# Engineering an antibody Fv against a WxL domain-containing protein

The target was a WxL domain-containing protein from an unclassified Enterococcus, possibly a single domain of it.

Target sequence: MNFGRHAIQTKKSETWRATANGDQSAAATTGILRINDTRNRQKKWQVKVRQSTNWVNGTRTLPAAELRVQLGTVNSTFTDGRVVLPDNATIALQQNVEKNVVTLENAASTGGLTVNFSQFNLFVPEKTPKFQGQYRATVVWTVSDTP

Starting Fv, with each chain numbered sequentially: VH: QVQLQQSGADLVRPGASVKLSCTASGFTFTDFYMHWVKQRPEQGLEWIGRIDPEDGDTKYAPKFQDKATLTADTSSNTAYLQLSSLTSEDTAVYYCGRGLSLSSWGQGTTLTVSS VL: DIVMTQSQKLMSTSVGDRVSITCKASQIVYQNVAWYQQKPGQSPKPLIYLASNRYTGVPDRFTGSGSGTDFTLTINNVQSDDLADYFCLQYYKDPLTFGAGTKLELK

Co-folded model of the target and the binder:
Amino acid sequence: MNFGRHAIQTKKSETWRATANGDQSAAATTGILRINDTRNRQKKWQVKVRQSTNWVNGTRTLPAAELRVQLGTVNSTFTDGRVVLPDNATIALQQNVEKNVVTLENAASTGGLTVNFSQFNLFVPEKTPKFQGQYRATVVWTVSDTP
Amino acid sequence: QVQLQQSGADLVRPGASVKLSCTASGFTFTDFYMHWVKQRPEQGLEWIGRIDPEDGDTKYAPKFQDKATLTADTSSNTAYLQLSSLTSEDTAVYYCGRGLSLSSWGQGTTLTVSS
Amino acid sequence: DIVMTQSQKLMSTSVGDRVSITCKASQIVYQNVAWYQQKPGQSPKPLIYLASNRYTGVPDRFTGSGSGTDFTLTINNVQSDDLADYFCLQYYKDPLTFGAGTKLELK
Repeated sequence: MNFGRHAIQTKKSETWRATANGDQSAAATTGILRINDTRNRQKKWQVKVRQSTNWVNGTRTLPAAELRVQLGTVNSTFTDGRVVLPDNATIALQQNVEKNVVTLENAASTGGLTVNFSQFNLFVPEKTPKFQGQYRATVVWTVSDTP
Repeated sequence: QVQLQQSGADLVRPGASVKLSCTASGFTFTDFYMHWVKQRPEQGLEWIGRIDPEDGDTKYAPKFQDKATLTADTSSNTAYLQLSSLTSEDTAVYYCGRGLSLSSWGQGTTLTVSS
Repeated sequence: DIVMTQSQKLMSTSVGDRVSITCKASQIVYQNVAWYQQKPGQSPKPLIYLASNRYTGVPDRFTGSGSGTDFTLTINNVQSDDLADYFCLQYYKDPLTFGAGTKLELK
């Protein structure tokens, strides 16, 4: 995900959209989460996401920045089971705070679930210190099932 | 092919009890919830409850809590709906259904409660 | 209990038209909505699950959409065989609840 090159300012909050090369006029970067399950028994599983690092430029950070993920359509070949999504189909990540992406409950068939992500936005609050250089963060996705 | 075969139409008197059956084929019976739904022309579709055939666990809609009893027999792949203390309000078509999303339905059983 | 409201009890249409049948949940159900077709003297036929997924054998002119509280079943290029009652179901929370139905008829 590339949020582009931006000027240093701290007076106003900013939101930068991920695009292929960071260009804010270009189409948003999208994503797909695909889970396939061939077990033919009642099941529950969750996908969670966590930003495992700060936004880092050497020893400097963006301490209150949030990576915001917008969910799009959800498609399923499970003919049974219910799906739980985040409120307003959005996720806002802070460092080391685990967020739920999707839960499938009580499915008793084989199949697959696809969650589309329509955009990824980096929100930087006002009064966030910024320094010249490249900032990077790491995001960890976890899938767990409950036998 | 998934099939849910329900017992035939029944005519009963008020105050009696009745036990309706739904025999499943074409899938693993213990893998899916079995549901019962009541339909009257002016009242629409009403969910009665469900049973998990694997362990016999049941859930009921509040209005049917004291009217309906759901059981399942895994040796015959059959779900049962027992209705007690019958009144004219119990005259309806009763459907069984498979799975949380009611992905398959039986053909329905017409119950008539009449003096 | 979650109330599923189908505001239109009766809709008149012509063969070839596009028809949209709506269903509104009284509280959030995410995508846990199903749609059924029922003809007189028959059991309900499953059309859609998880708001937008067609069951095998359902023609692609049937399209489900929506999430949260507002759901729509759209029938493109209506055929005479599509004349029936249509019901939504929420299966997010117990008790499971159905809409009151929308009857589709020809003009």

All structures, and every gain, loss or tie in binding, were computed rather than measured.

## CDR-H3 and the light-chain loops

The first mutant combined VH S101R in CDR-H3 with VL K93R in CDR-L3, and it lost heavily to the starting design on predicted affinity. VH Ser101 had hydrogen-bonded to the backbone of target Thr79, while VL Lys93 only grazed target Arg82. The mutant could not be placed reliably on the target, leaving the cause uncertain.

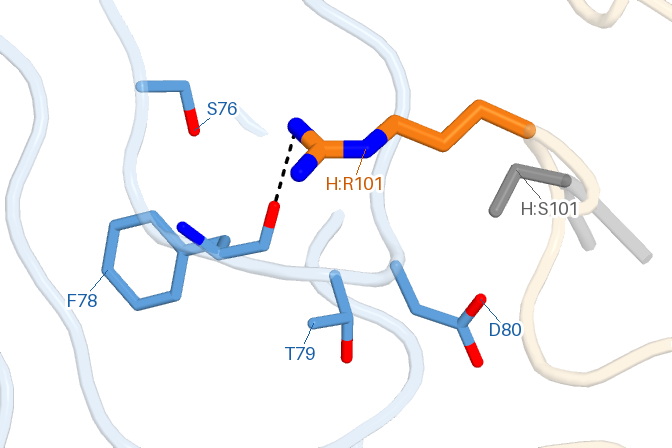
VH S101R is shown near target Ser76, Phe78, Thr79 and Asp80, with the old side chain gray, the new one orange and the target's residues blue. Only one of the repeated predictions is pictured each time, with dashes for its possible hydrogen bonds; the text goes by what most predictions agree on, which may be fewer bonds.

With VH G99R and L100I, both in CDR-H3, the modelled grip was far looser. VH Gly99 had brushed target Asp80, and VH Leu100 had rested against target Arg82. Again no dependable complex emerged. A large side chain in place of glycine, or a beta-branched neighbor, may have distorted the loop.

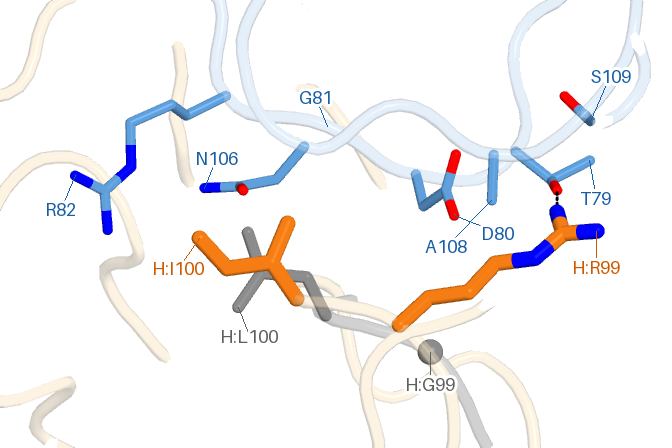
VH G99R and L100I are shown with target Thr79, Asp80, Gly81, Arg82 and Asn106.

When VL Y92K was introduced into CDR-L3, predicted affinity held steady. Lysine gave up the tyrosine's packing on target Val84 but kept the hydrogen bond to target Arg82, which came from the binder's backbone and needed no particular side chain. VL Tyr30 also gained a bond to the backbone of target Leu85. The starting design remained the current lead.

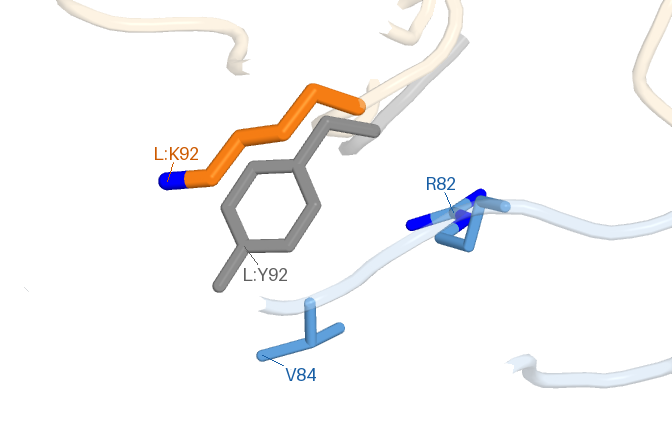
VL Y92K is shown beside target Arg82 and Val84.

The VL Q31I mutant, altered in CDR-L1, beat the current lead on predicted affinity. Glutamine had made only glancing contact with target Val74 and Leu85, whereas isoleucine packed against target Val74 and Val83. A nonpolar side chain probably suited these strand valines better. Elsewhere, VH Asp52 gained a salt bridge to target Arg41, and VL Tyr55 left target Thr79. This mutant became the current lead.

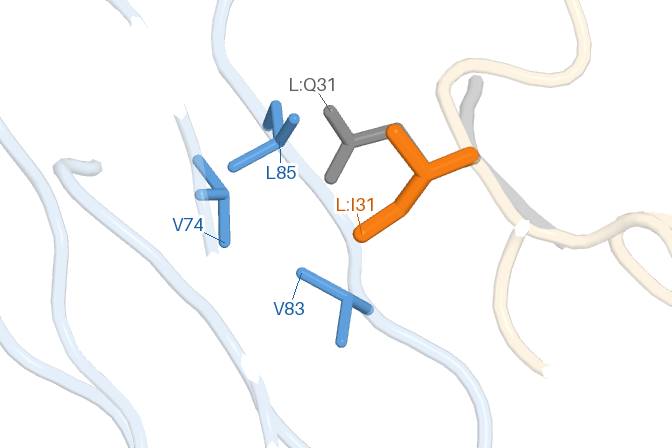
VL Q31I is shown with target Val74, Val83 and Leu85.

Adding VH L100D and S101A in CDR-H3 tightened the computed grip. Where leucine had merely leaned on target Arg82, aspartate formed a salt bridge with it and hydrogen-bonded to target Asn106. An unfavorable approach of VH Arg50 to the same arginine also disappeared. Alanine, however, forfeited the serine's hydrogen bonds to target Thr79 and Asp80. Charge pairing was the likelier source of the gain, although neither replacement was tested alone. Both were carried forward.

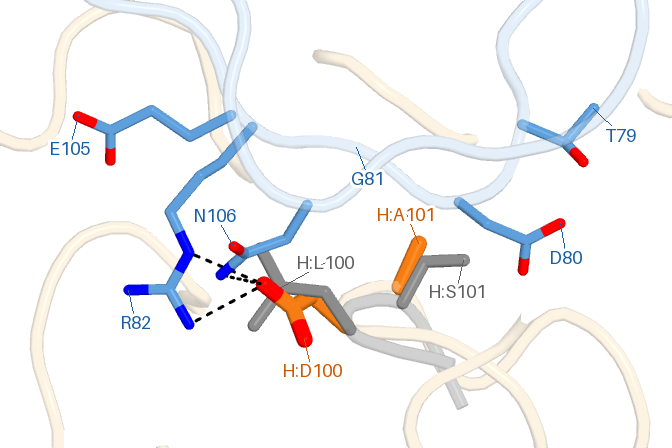
VH L100D and S101A are shown with target Thr79, Asp80, Arg82 and Asn106.

## Around the target's Arg41 and Asp80

The mutant bearing VH D31E in CDR-H1 and VH S103D in CDR-H3 lost to the current lead on predicted affinity. Glutamate preserved the aspartate's contacts with target Asn40 and Arg41 and added packing on the latter. VH Asp103 bonded to target Thr79 instead of the serine's partner, target Asp80, and the salt bridge from VH Arg98 to Asp80 vanished. Repulsion between neighboring carboxylates was a plausible cause.

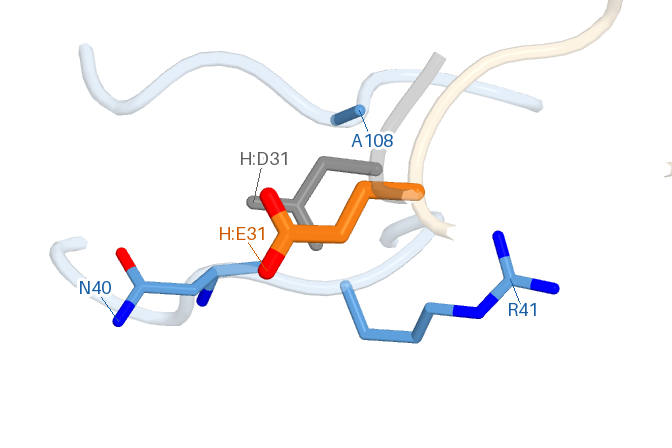
VH D31E is shown with target Asn40, Arg41 and Ala108.

## Along the target's strands

With VL N53F in CDR-L2 and VL Y92K in CDR-L3, the modelled grip was no tighter or looser. Phenylalanine packed on target Asn75, which the asparagine had only skimmed, and lysine again preserved the backbone bond to target Arg82. The extra packing brought no evident benefit, and the current lead stood.

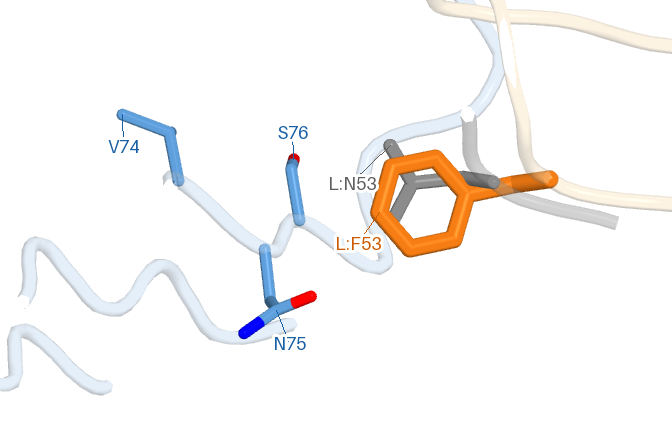
VL N53F is shown with target Val74, Asn75 and Ser76.

After VH Y33T in CDR-H1 and VL L50R in CDR-L2, predicted affinity stayed level. Threonine still touched target Asn106 but lacked the tyrosine's hydrogen bond. Arginine traded the leucine's packing on target Val83 for bonds to the backbone of target Ser76 and Phe78. Meanwhile VH Arg98 and Ser103 released target Asp80. Gains and losses apparently cancelled, and neither replacement was kept.

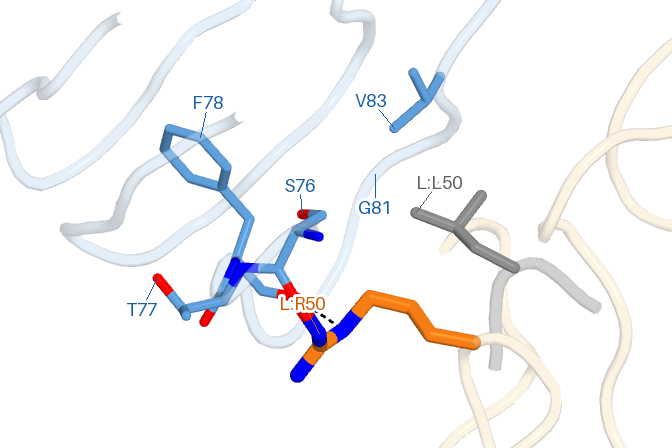
VL L50R is shown with target Ser76, Thr77, Phe78 and Val83.

## Across both chains

A mutant combining VH T30P (CDR-H1), VH D100L (CDR-H3), VL Y30I (CDR-L1) and VL Y91L (CDR-L3) fell short of the current lead on predicted affinity. Proline lost the threonine's backbone bond to target Arg41, which also parted from VH Asp31 and Asp52. VH Leu100 could form neither the salt bridge to target Arg82 nor the hydrogen bond to target Asn106. VL Ile30 kept the tyrosine's packing but not its bond to target Asp87, while VL Leu91 preserved the contacts with Arg82. The lost polar interactions probably mattered, but no single replacement could be blamed.

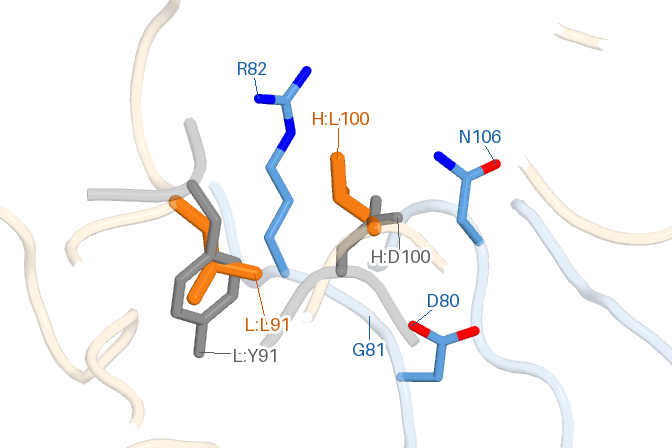
VH D100L and VL Y91L are shown with target Asp80, Gly81, Arg82 and Asn106.

With VH A101S (CDR-H3), VL Y30G (CDR-L1), VL N53F (CDR-L2) and VL Y92K (CDR-L3), the computed grip was tighter. Serine restored the bond to the backbone of target Thr79, VL Phe53 packed on target Asn75, and VL Lys92 lay against target Val84. Glycine abandoned the tyrosine's contacts with target Val84, Leu85 and Asp87, though VL Ile28 now reached Asp87. Because N53F and Y92K together had previously tied, the gain probably involved the serine, the glycine or the combination. All four replacements entered the current lead.

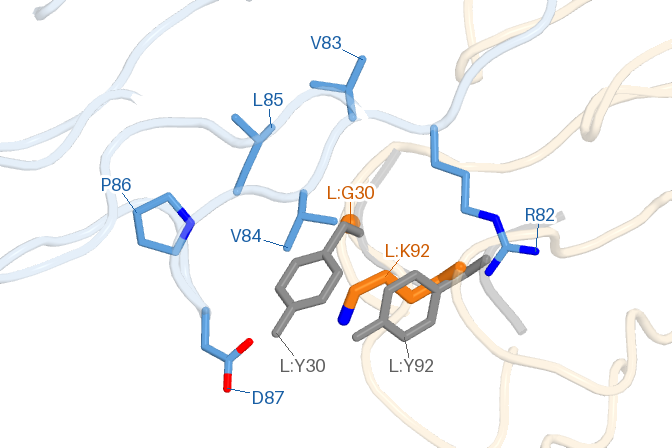
VL Y30G and Y92K are shown with target Arg82, Val84, Leu85 and Asp87.

With VH T30D in CDR-H1 and VL Y49Q in the framework, predicted affinity held steady. Aspartate retained the threonine's backbone bond to target Arg41. Glutamine lost the tyrosine's packing on target Thr79 and only brushed target Asp80, suggesting that the ring was dispensable here. The current lead was retained.

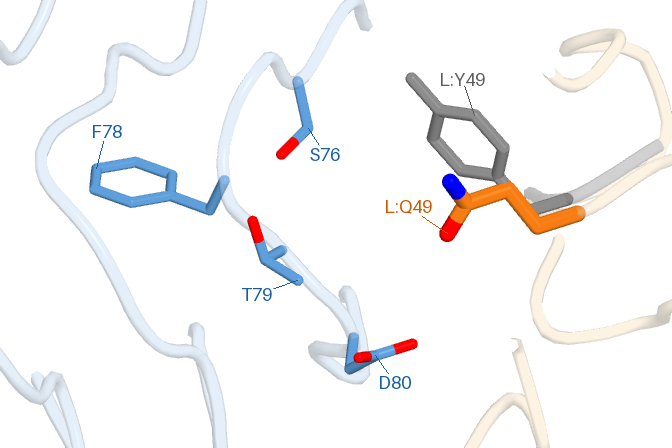
VL Y49Q is shown with target Ser76, Phe78, Thr79 and Asp80.

The mutant carrying VL I31L (CDR-L1) and VL F53L (CDR-L2) tied with the current lead on predicted affinity and did not displace it. VL Leu31 still covered target Val74 and Leu85, though no longer Val83, and the packing at VL position 53 shifted from target Asn75 to Ser76. Both sites seemed to tolerate a different nonpolar shape.

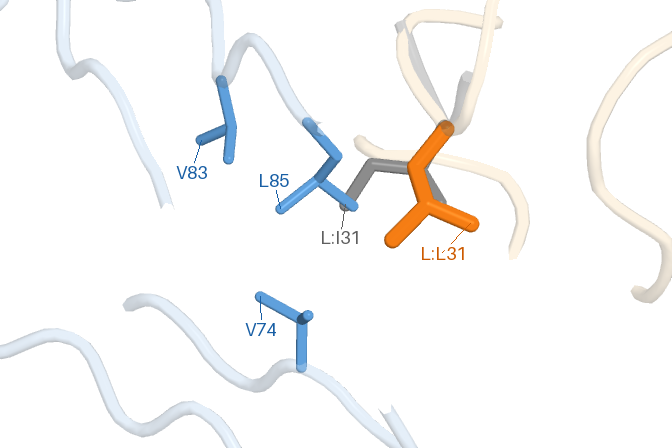
VL I31L is shown with target Val74, Val83 and Leu85.

With VH Y33H (CDR-H1), VH D100A (CDR-H3), VL F53S (CDR-L2) and VL L96G (CDR-L3), the modelled grip was much looser. Histidine and alanine both lost their predecessors' hydrogen bonds to target Asn106, and alanine also removed the salt bridge to target Arg82. Serine exchanged packing on target Asn75 for a bond to the backbone of target Ser76, and glycine gave up a faint contact with Arg82. VH Thr30, Asp31 and Asp52 also released target Arg41. The result fitted an important role for VH Asp100 without isolating it.

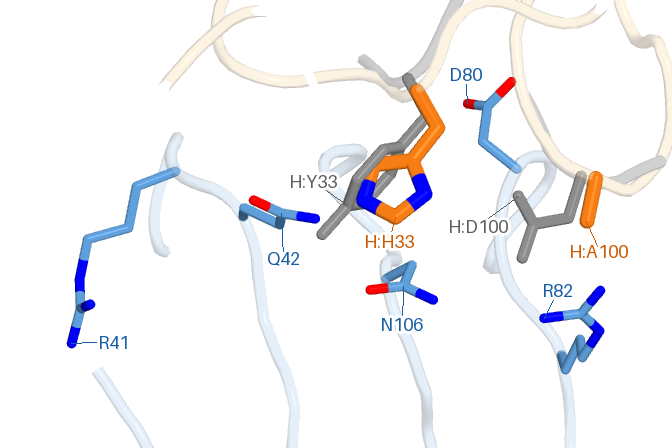
VH Y33H and D100A are shown with target Arg41, Gln42, Asp80, Arg82 and Asn106.

When VL I31K was introduced into CDR-L1, predicted affinity fell. Isoleucine had packed on target Val74, Val83 and Leu85, whereas lysine found no stable partner. Its charge was presumably ill suited to this hydrophobic patch.

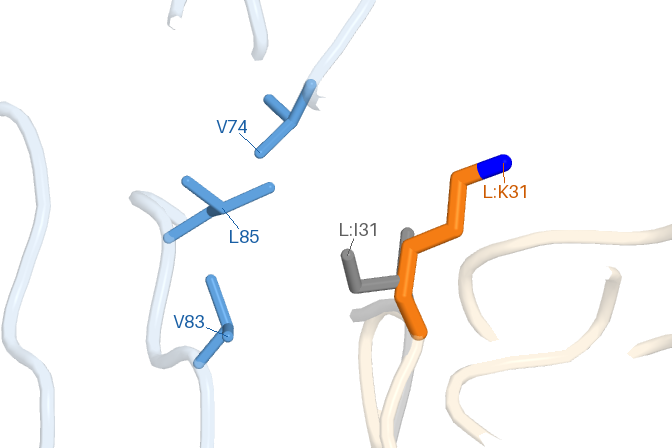
VL I31K is shown with target Val74, Val83 and Leu85.

## What the target wants from a binder

The best design carried VH L100D and VL Y30G, Q31I, N53F and Y92K, with VH position 101 returned to serine. It had a confidently modelled interface and was predicted to bind far better than the starting Fv.

Final sequence: VH: QVQLQQSGADLVRPGASVKLSCTASGFTFTDFYMHWVKQRPEQGLEWIGRIDPEDGDTKYAPKFQDKATLTADTSSNTAYLQLSSLTSEDTAVYYCGRGDSLSSWGQGTTLTVSS VL: DIVMTQSQKLMSTSVGDRVSITCKASQIVGINVAWYQQKPGQSPKPLIYLASFRYTGVPDRFTGSGSGTDFTLTINNVQSDDLADYFCLQYKKDPLTFGAGTKLELK

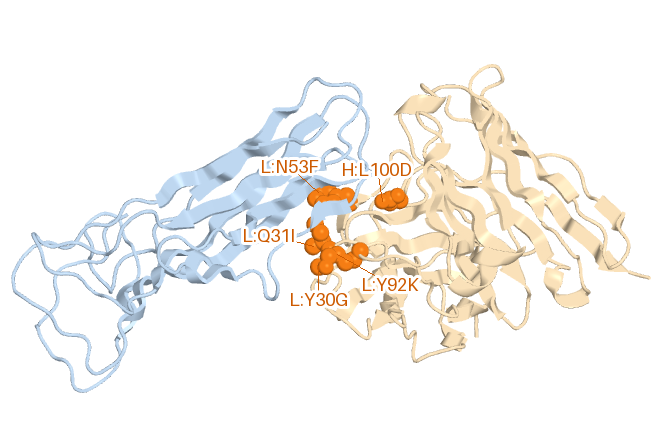
The whole final complex is shown with the target pale blue, the binder pale orange and the side chains that differ from the start as orange spheres.

The predictions favored an aliphatic side chain at VL position 31, isoleucine or leucine rather than glutamine or lysine, to cover the target's Val74, Val83 and Leu85. Single replacements made this the clearest preference.

They also favored aspartate at VH position 100, facing target Arg82 and Asn106, although that evidence came from combined replacements. Arg82 was central, also engaging VL Asn32, Tyr91, Lys92 and Asp94, and VH Arg50 remained unfavorably close to it. In the best model, acidic VH residues 52, 54 and 55 met the target's Arg41–Lys43 loop, while VH Arg98, Ser101 and Ser103 held its Thr79 and Asp80. VL positions 49, 53 and 92 appeared more permissive.

The predictions argued against a charge on the hydrophobic patch and, more tentatively, against arginine at VH position 99 or 101, an acid beside target Asp80, and combinations that broke the contacts with target Arg41 and Arg82.